Interviewer: The starting design is a 93-residue minibinder against MJ0253, a putative hydrogenase maturation protease from Methanococcales.

Target sequence: MKKKDILIVGCGNLLFGDDGFGCEVVSKLEKMNLPDNVEVIDAGASGAYYLMTLVDEDIKKIIVVDAIDFDLEPGTIKKIDVDELPNIKKYSFDAHNVPLAPFLKDLHNKGIEVVVIGCQGKEFTMPDIKPGLSEEVAKAVDKAIEIILGEIKK

Starting binder: SEKEEHIEAYRQILKQQQKIFKSIVANAEDNDPDEVDGFLEFLKQYTQKTINLIEKDIAESDDEDHKAKLREILAKEKTLHGEIEAKQKQRKQ

How does it sit?

Designer: Two of its helices form the interface. On helix 1, His6 and Ala9 lie against target Pro131, while Ala9, Tyr10, Gln12 and Ile13 cover a target loop carrying Leu14 and Leu15. Binder Gln16 hydrogen-bonds to target Asp42, and binder Ile20 and Ser23 meet target Tyr50. On helix 2, Phe39 and Phe42 rest on target Tyr49, while Tyr46, Lys49 and Leu53 gather around target Phe93. The structures and every shift in binding are computed, with no measurement to confirm them.

Interviewer: With that design as the reference, what does His6Tyr/Ile13Lys do?

Designer: Predicted affinity falls sharply. The mutant cannot be placed reliably on the target, so its contacts are unknown. Lysine may put a charge against target Leu14 and Leu15, and tyrosine may crowd target Pro131, but their effects cannot be separated. Neither is kept.

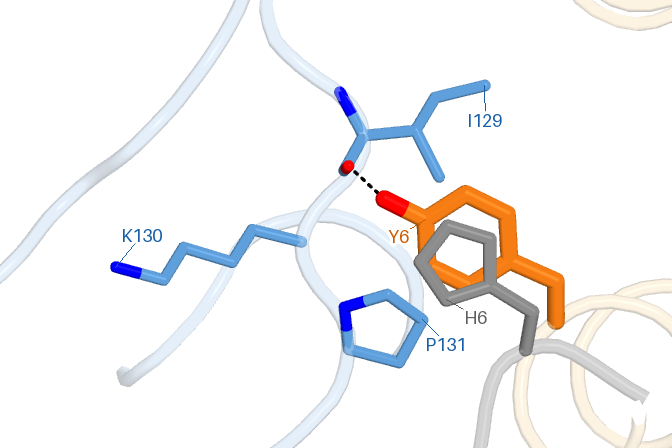
His6Tyr near target Ile129, Lys130 and Pro131, with the old side chain gray, the new one orange and target residues blue. In every panel, a dashed line is a polar contact in that particular model; only those that persist from model to model count as bonds in the text.

Interviewer: What about Ile13Val?

Designer: The mutant is about level by the score, so the reference stays. Valine is one carbon smaller but still reaches target Leu14 and Leu15, and binder Tyr10 picks up target Ile129. Either branched hydrophobic side chain seems to suit these leucines.

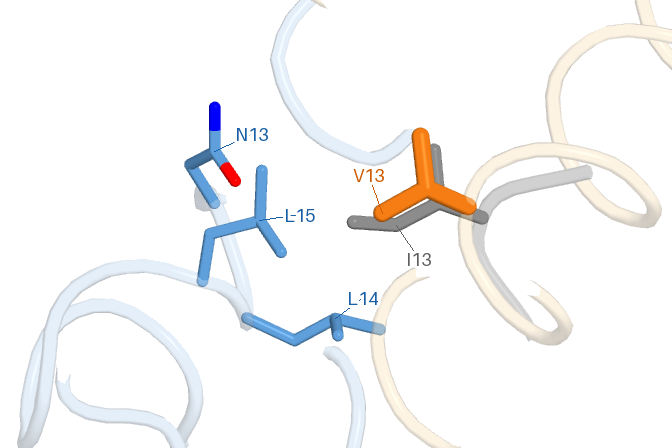
Ile13Val beside target Asn13, Leu14 and Leu15.

Interviewer: And Ala75Ser?

Designer: Predicted affinity is essentially unchanged. Position 75 is on helix 3, where neither side chain makes lasting contact with the target, so the added hydroxyl presumably has no partner across the interface. Alanine stays.

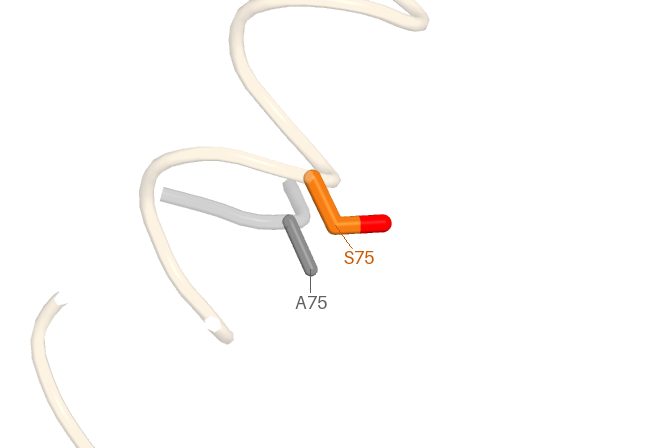
Ala75Ser, with no target residue close enough to be drawn.

Interviewer: How does Gln12Arg fare?

Designer: It is expected to be a stronger binder, and becomes the reference. Arginine keeps glutamine's contact with target Leu14 and adds a salt bridge to target Glu24. Its long stem can lie along the leucine while its positive tip meets the acid, which probably explains the gain.

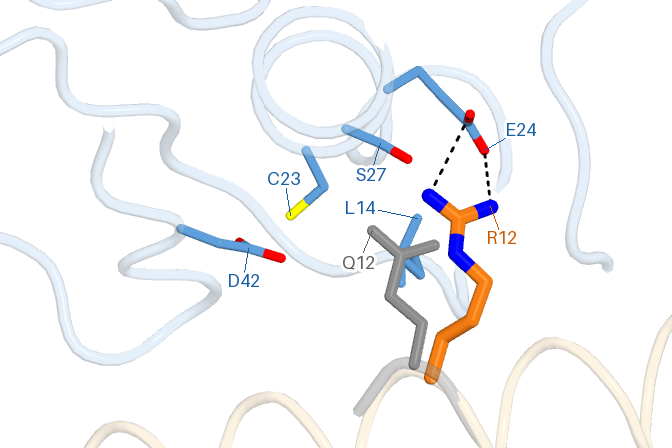
Gln12Arg among target Leu14, Cys23, Glu24, Ser27 and Asp42.

Interviewer: What happens with His6Phe?

Designer: It underperforms the reference in silico and is dropped. Histidine here lies against target Ile129 and Pro131, and so does phenylalanine, so the contacts do not explain the loss. The smaller, more polar ring may suit this loop better.

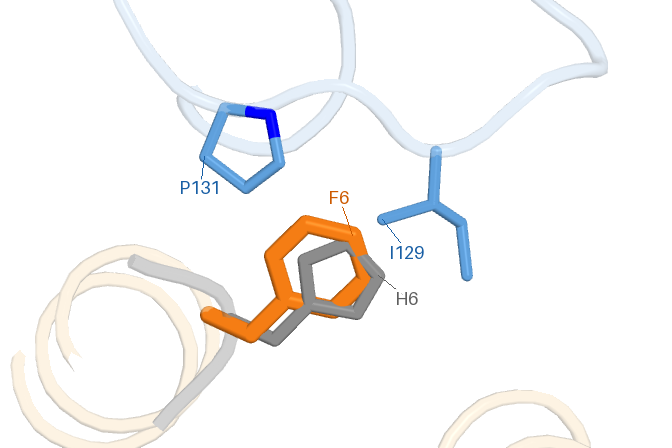
His6Phe beside target Ile129 and Pro131.

Interviewer: And the pair Ala9Gln/Asn31Leu?

Designer: That is expected to be a far weaker binder, and neither mutation is carried forward. In the reference, Ala9 sits against target Pro131, and Asn31, in a binder loop, grazes target Met52 and Thr53. The mutant has no dependable bound arrangement. Glutamine may be too large for alanine's space, but the leucine could also be responsible.

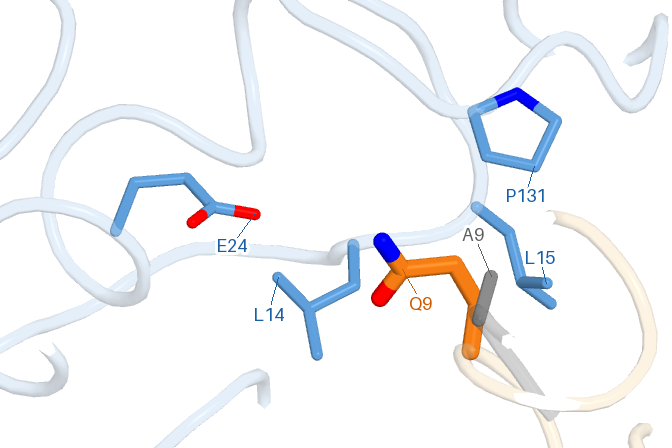
Ala9Gln with target Leu14, Leu15, Glu24 and Pro131.

Interviewer: What does Arg12Lys do?

Designer: Predicted affinity falls, so arginine stays. Lysine still touches target Leu14, but the salt bridge to target Glu24 disappears. Positive charge alone seems insufficient: arginine's longer reach and broad guanidinium group may allow a pairing that neither lysine nor glutamine makes.

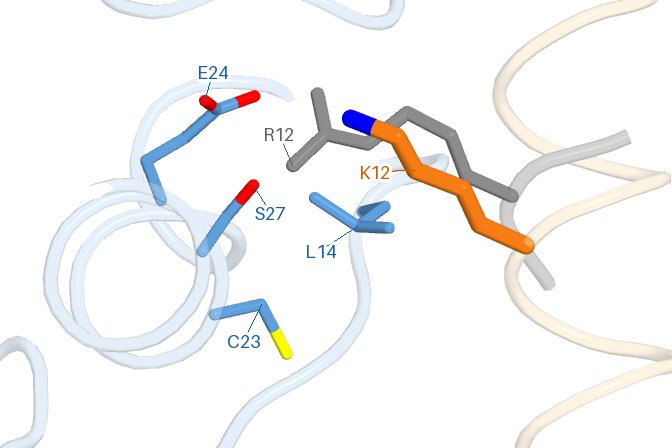
Arg12Lys near target Leu14, Cys23, Glu24 and Ser27.

Interviewer: How does Ile13Val fare on the current reference?

Designer: It outperforms that reference in silico and is carried forward with Arg12. Valine contacts target Leu14 and Leu15 just as isoleucine does, so the contacts offer no explanation. The same mutation is neutral alongside Gln12, which suggests that its benefit depends on the surrounding sequence.

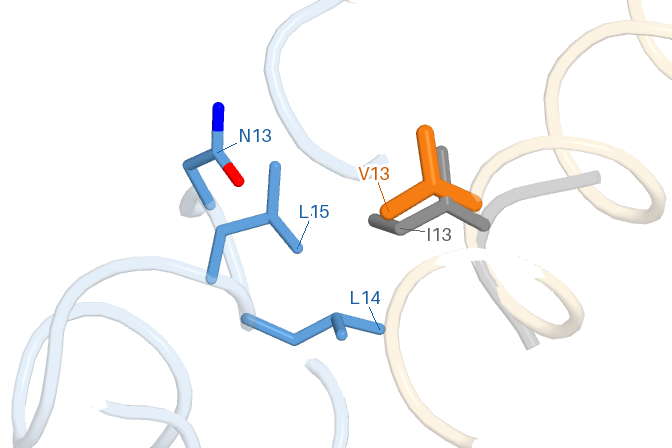
Ile13Val with target Asn13, Leu14 and Leu15.

Interviewer: What about His6Met?

Designer: It is inferior by the score, and histidine stays. Methionine only brushes target Ile129 and Pro131, and binder Phe42 loses its contact with target His96. A flexible chain may settle on this loop less well than histidine's compact ring, although phenylalanine shows that having a ring is not enough.

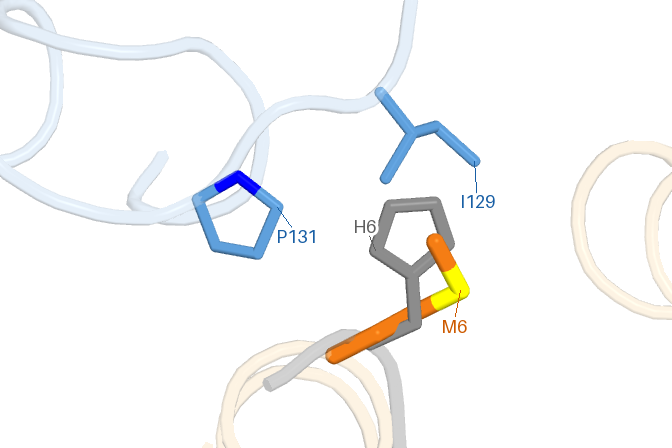
His6Met beside target Ile129 and Pro131.

Interviewer: And Ile20Ala/Tyr46Asp?

Designer: Predicted affinity rises, and both mutations join the reference. On helix 1, alanine keeps the contact with target Tyr50, and binder Ile24 now reaches target Thr53. On helix 2, tyrosine rests on target Ala45 and Phe93, whereas aspartate merely skims Ala45. Binder Phe42 also loses target Asn97, and binder Lys49 loses both its packing against target Phe93 and its hydrogen bond to that residue's backbone.

Those losses make the gain hard to explain from contacts. Smaller side chains may let the helices settle differently, but neither mutation appears alone, so neither can take the credit.

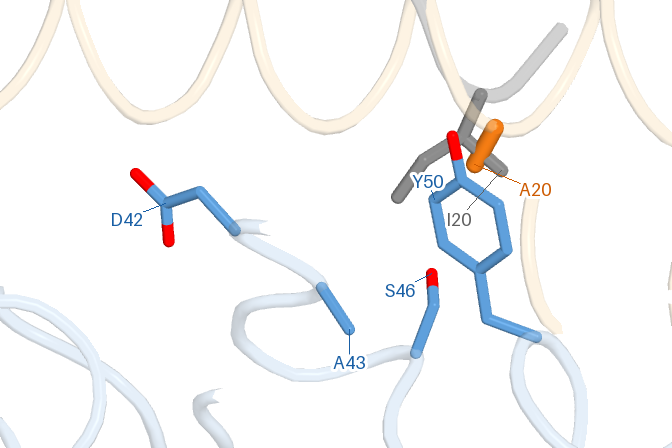
Ile20Ala among target Asp42, Ala43, Ser46 and Tyr50.

Interviewer: What comes of Glu35Ile?

Designer: It performs much like the reference in silico and is not kept. Both side chains on helix 2 lie against target Met52. Glutamate's carbon stem may already supply what that methionine can use, leaving little for a fully hydrophobic residue to add.

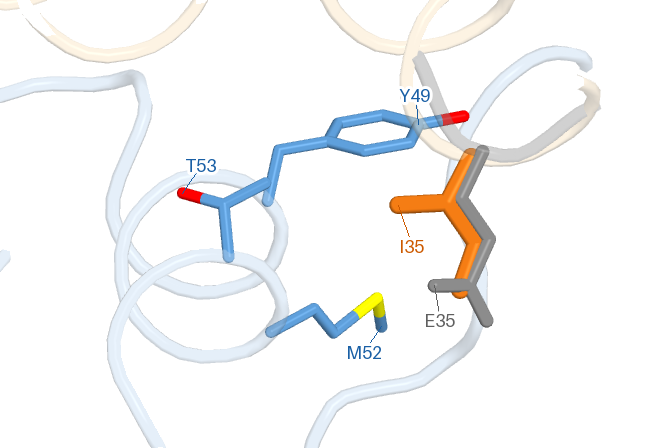
Glu35Ile near target Tyr49, Met52 and Thr53.

Interviewer: How about Lys49Met?

Designer: Predicted affinity holds about steady, and lysine stays. In this reference it has no consistent target partner, whereas methionine reaches target Phe16. Binder Leu53 also gains Phe16, and binder Phe42 regains target Asn97. Methionine against an aromatic ring is reasonable chemistry, so the contacts leave the lack of improvement unexplained.

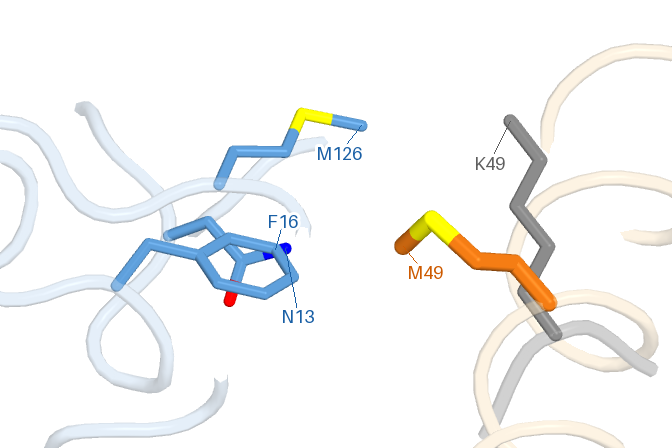
Lys49Met with target Asn13, Phe16 and Met126.

Interviewer: What does Gly38Glu do?

Designer: It is expected to bind about equally well, so the reference is unchanged. Glycine on helix 2 hardly reaches target Tyr49, while glutamate lies against it. The cost of restraining a flexible, charged side chain might offset the added contact.

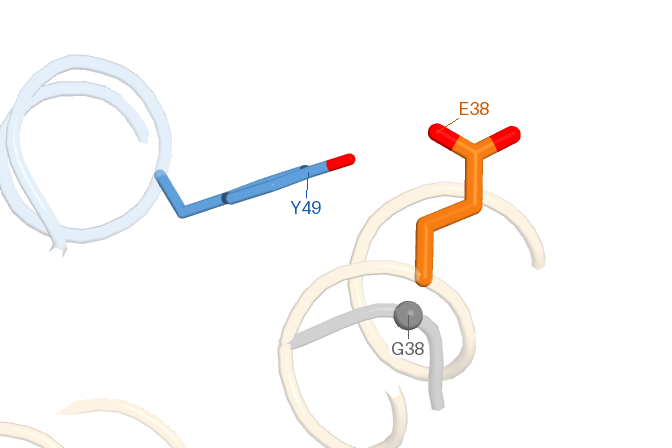
Gly38Glu beside target Tyr49.

Interviewer: And Asn31Thr?

Designer: The score puts it roughly level with the reference, which keeps asparagine. That loop residue now rests on target Thr53, and the shorter threonine makes only glancing contact there. This particular contact probably contributes little.

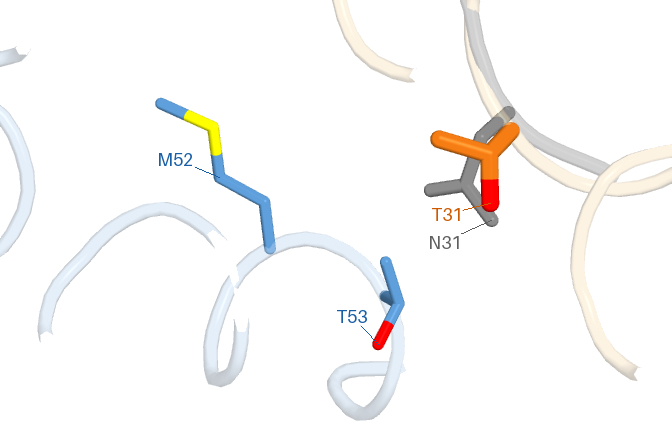
Asn31Thr near target Met52 and Thr53.

Interviewer: What happens with Glu5Asp?

Designer: There is no clear shift in predicted affinity, and glutamate stays. Both acids sit early in helix 1, at the fringe of target Pro131. Shortening the side chain while keeping its charge presumably disturbs little.

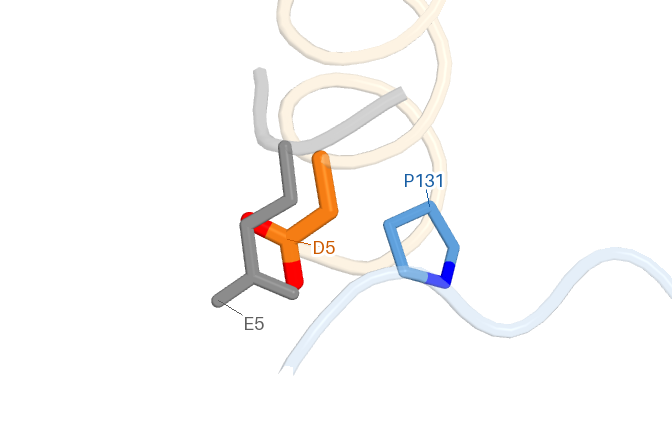
Glu5Asp beside target Pro131.

Interviewer: How does Gln16Met/Ser23Leu fare?

Designer: It underperforms by a wide margin in silico, and the reference stands. Methionine touches target Leu14, Asp42 and Gly44 but lacks glutamine's hydrogen bond to Asp42. Leucine keeps serine's contact with target Tyr50 and adds target Thr53. Meanwhile, binder Ile24 loses Thr53, and binder Phe39 loses both Tyr50 and Thr53.

Methionine may cover a carboxylate without offering it a polar partner, and leucine may wedge its neighbors off the target. Either or both could account for the drop.

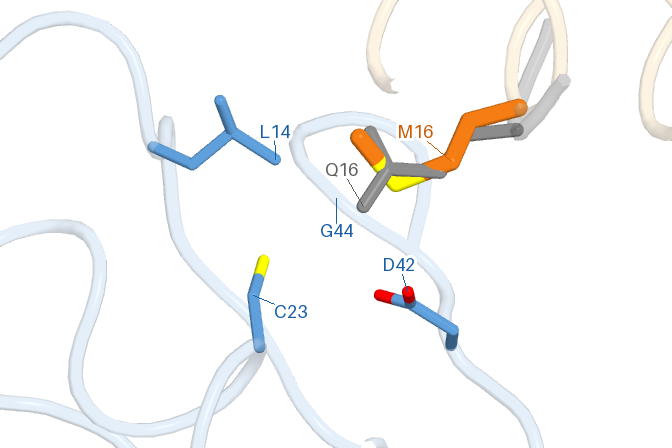
Gln16Met among target Leu14, Cys23, Asp42 and Gly44.

Interviewer: Which design ranks best overall?

Designer: The one carrying Gln12Arg/Ile13Val/Ile20Ala/Tyr46Asp. It is expected to be a far stronger binder than the starting design, and its interface is modelled with confidence.

Its sequence is: SEKEEHIEAYRRVLKQQQKAFKSIVANAEDNDPDEVDGFLEFLKQDTQKTINLIEKDIAESDDEDHKAKLREILAKEKTLHGEIEAKQKQRKQ

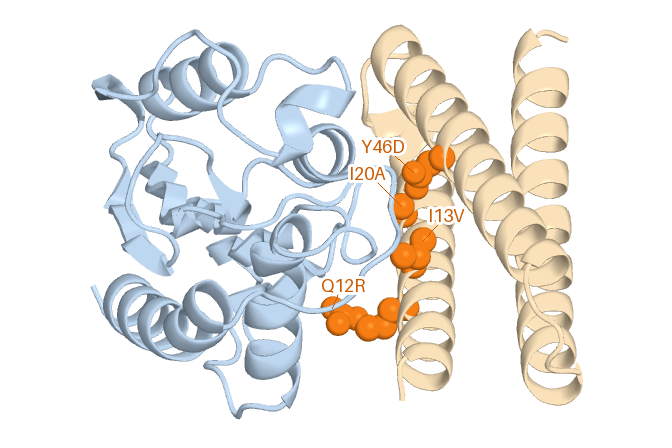
The whole final complex, with the target pale blue, the binder pale orange and the side chains that differ from the start as orange spheres.

Interviewer: So what does this target want from a binder?

Designer: The predictions favor compact hydrophobic packing flanked by well-placed polar groups. On helix 1, that means arginine at 12 to pair with target Glu24, and a branched hydrophobic residue at 13 for target Leu14 and Leu15, preferably valine when Arg12 is present. Histidine is preferred at 6, against target Ile129 and Pro131, with binder Ala9 and Tyr10 packing nearby. Glutamine at 16 supplies the hydrogen bond to target Asp42.

Further along, the small binder residues Ala20 and Ser23 face target Tyr50, with Ala20 supported only in combination with Asp46. On helix 2, aromatic Phe39 and Phe42 cover the area around target Ser46 and Tyr49, though no mutant tests them.

The predictions disfavor lysine at 12, phenylalanine or methionine at 6, and especially His6Tyr/Ile13Lys, Ala9Gln/Asn31Leu and Gln16Met/Ser23Leu. Those pairs suggest caution about placing charge on the target's leucines, enlarging small interface residues or removing the partner of target Asp42. The single mutations at binder positions 5, 31, 35, 38, 49 and 75 make little predicted difference, even where they add contacts.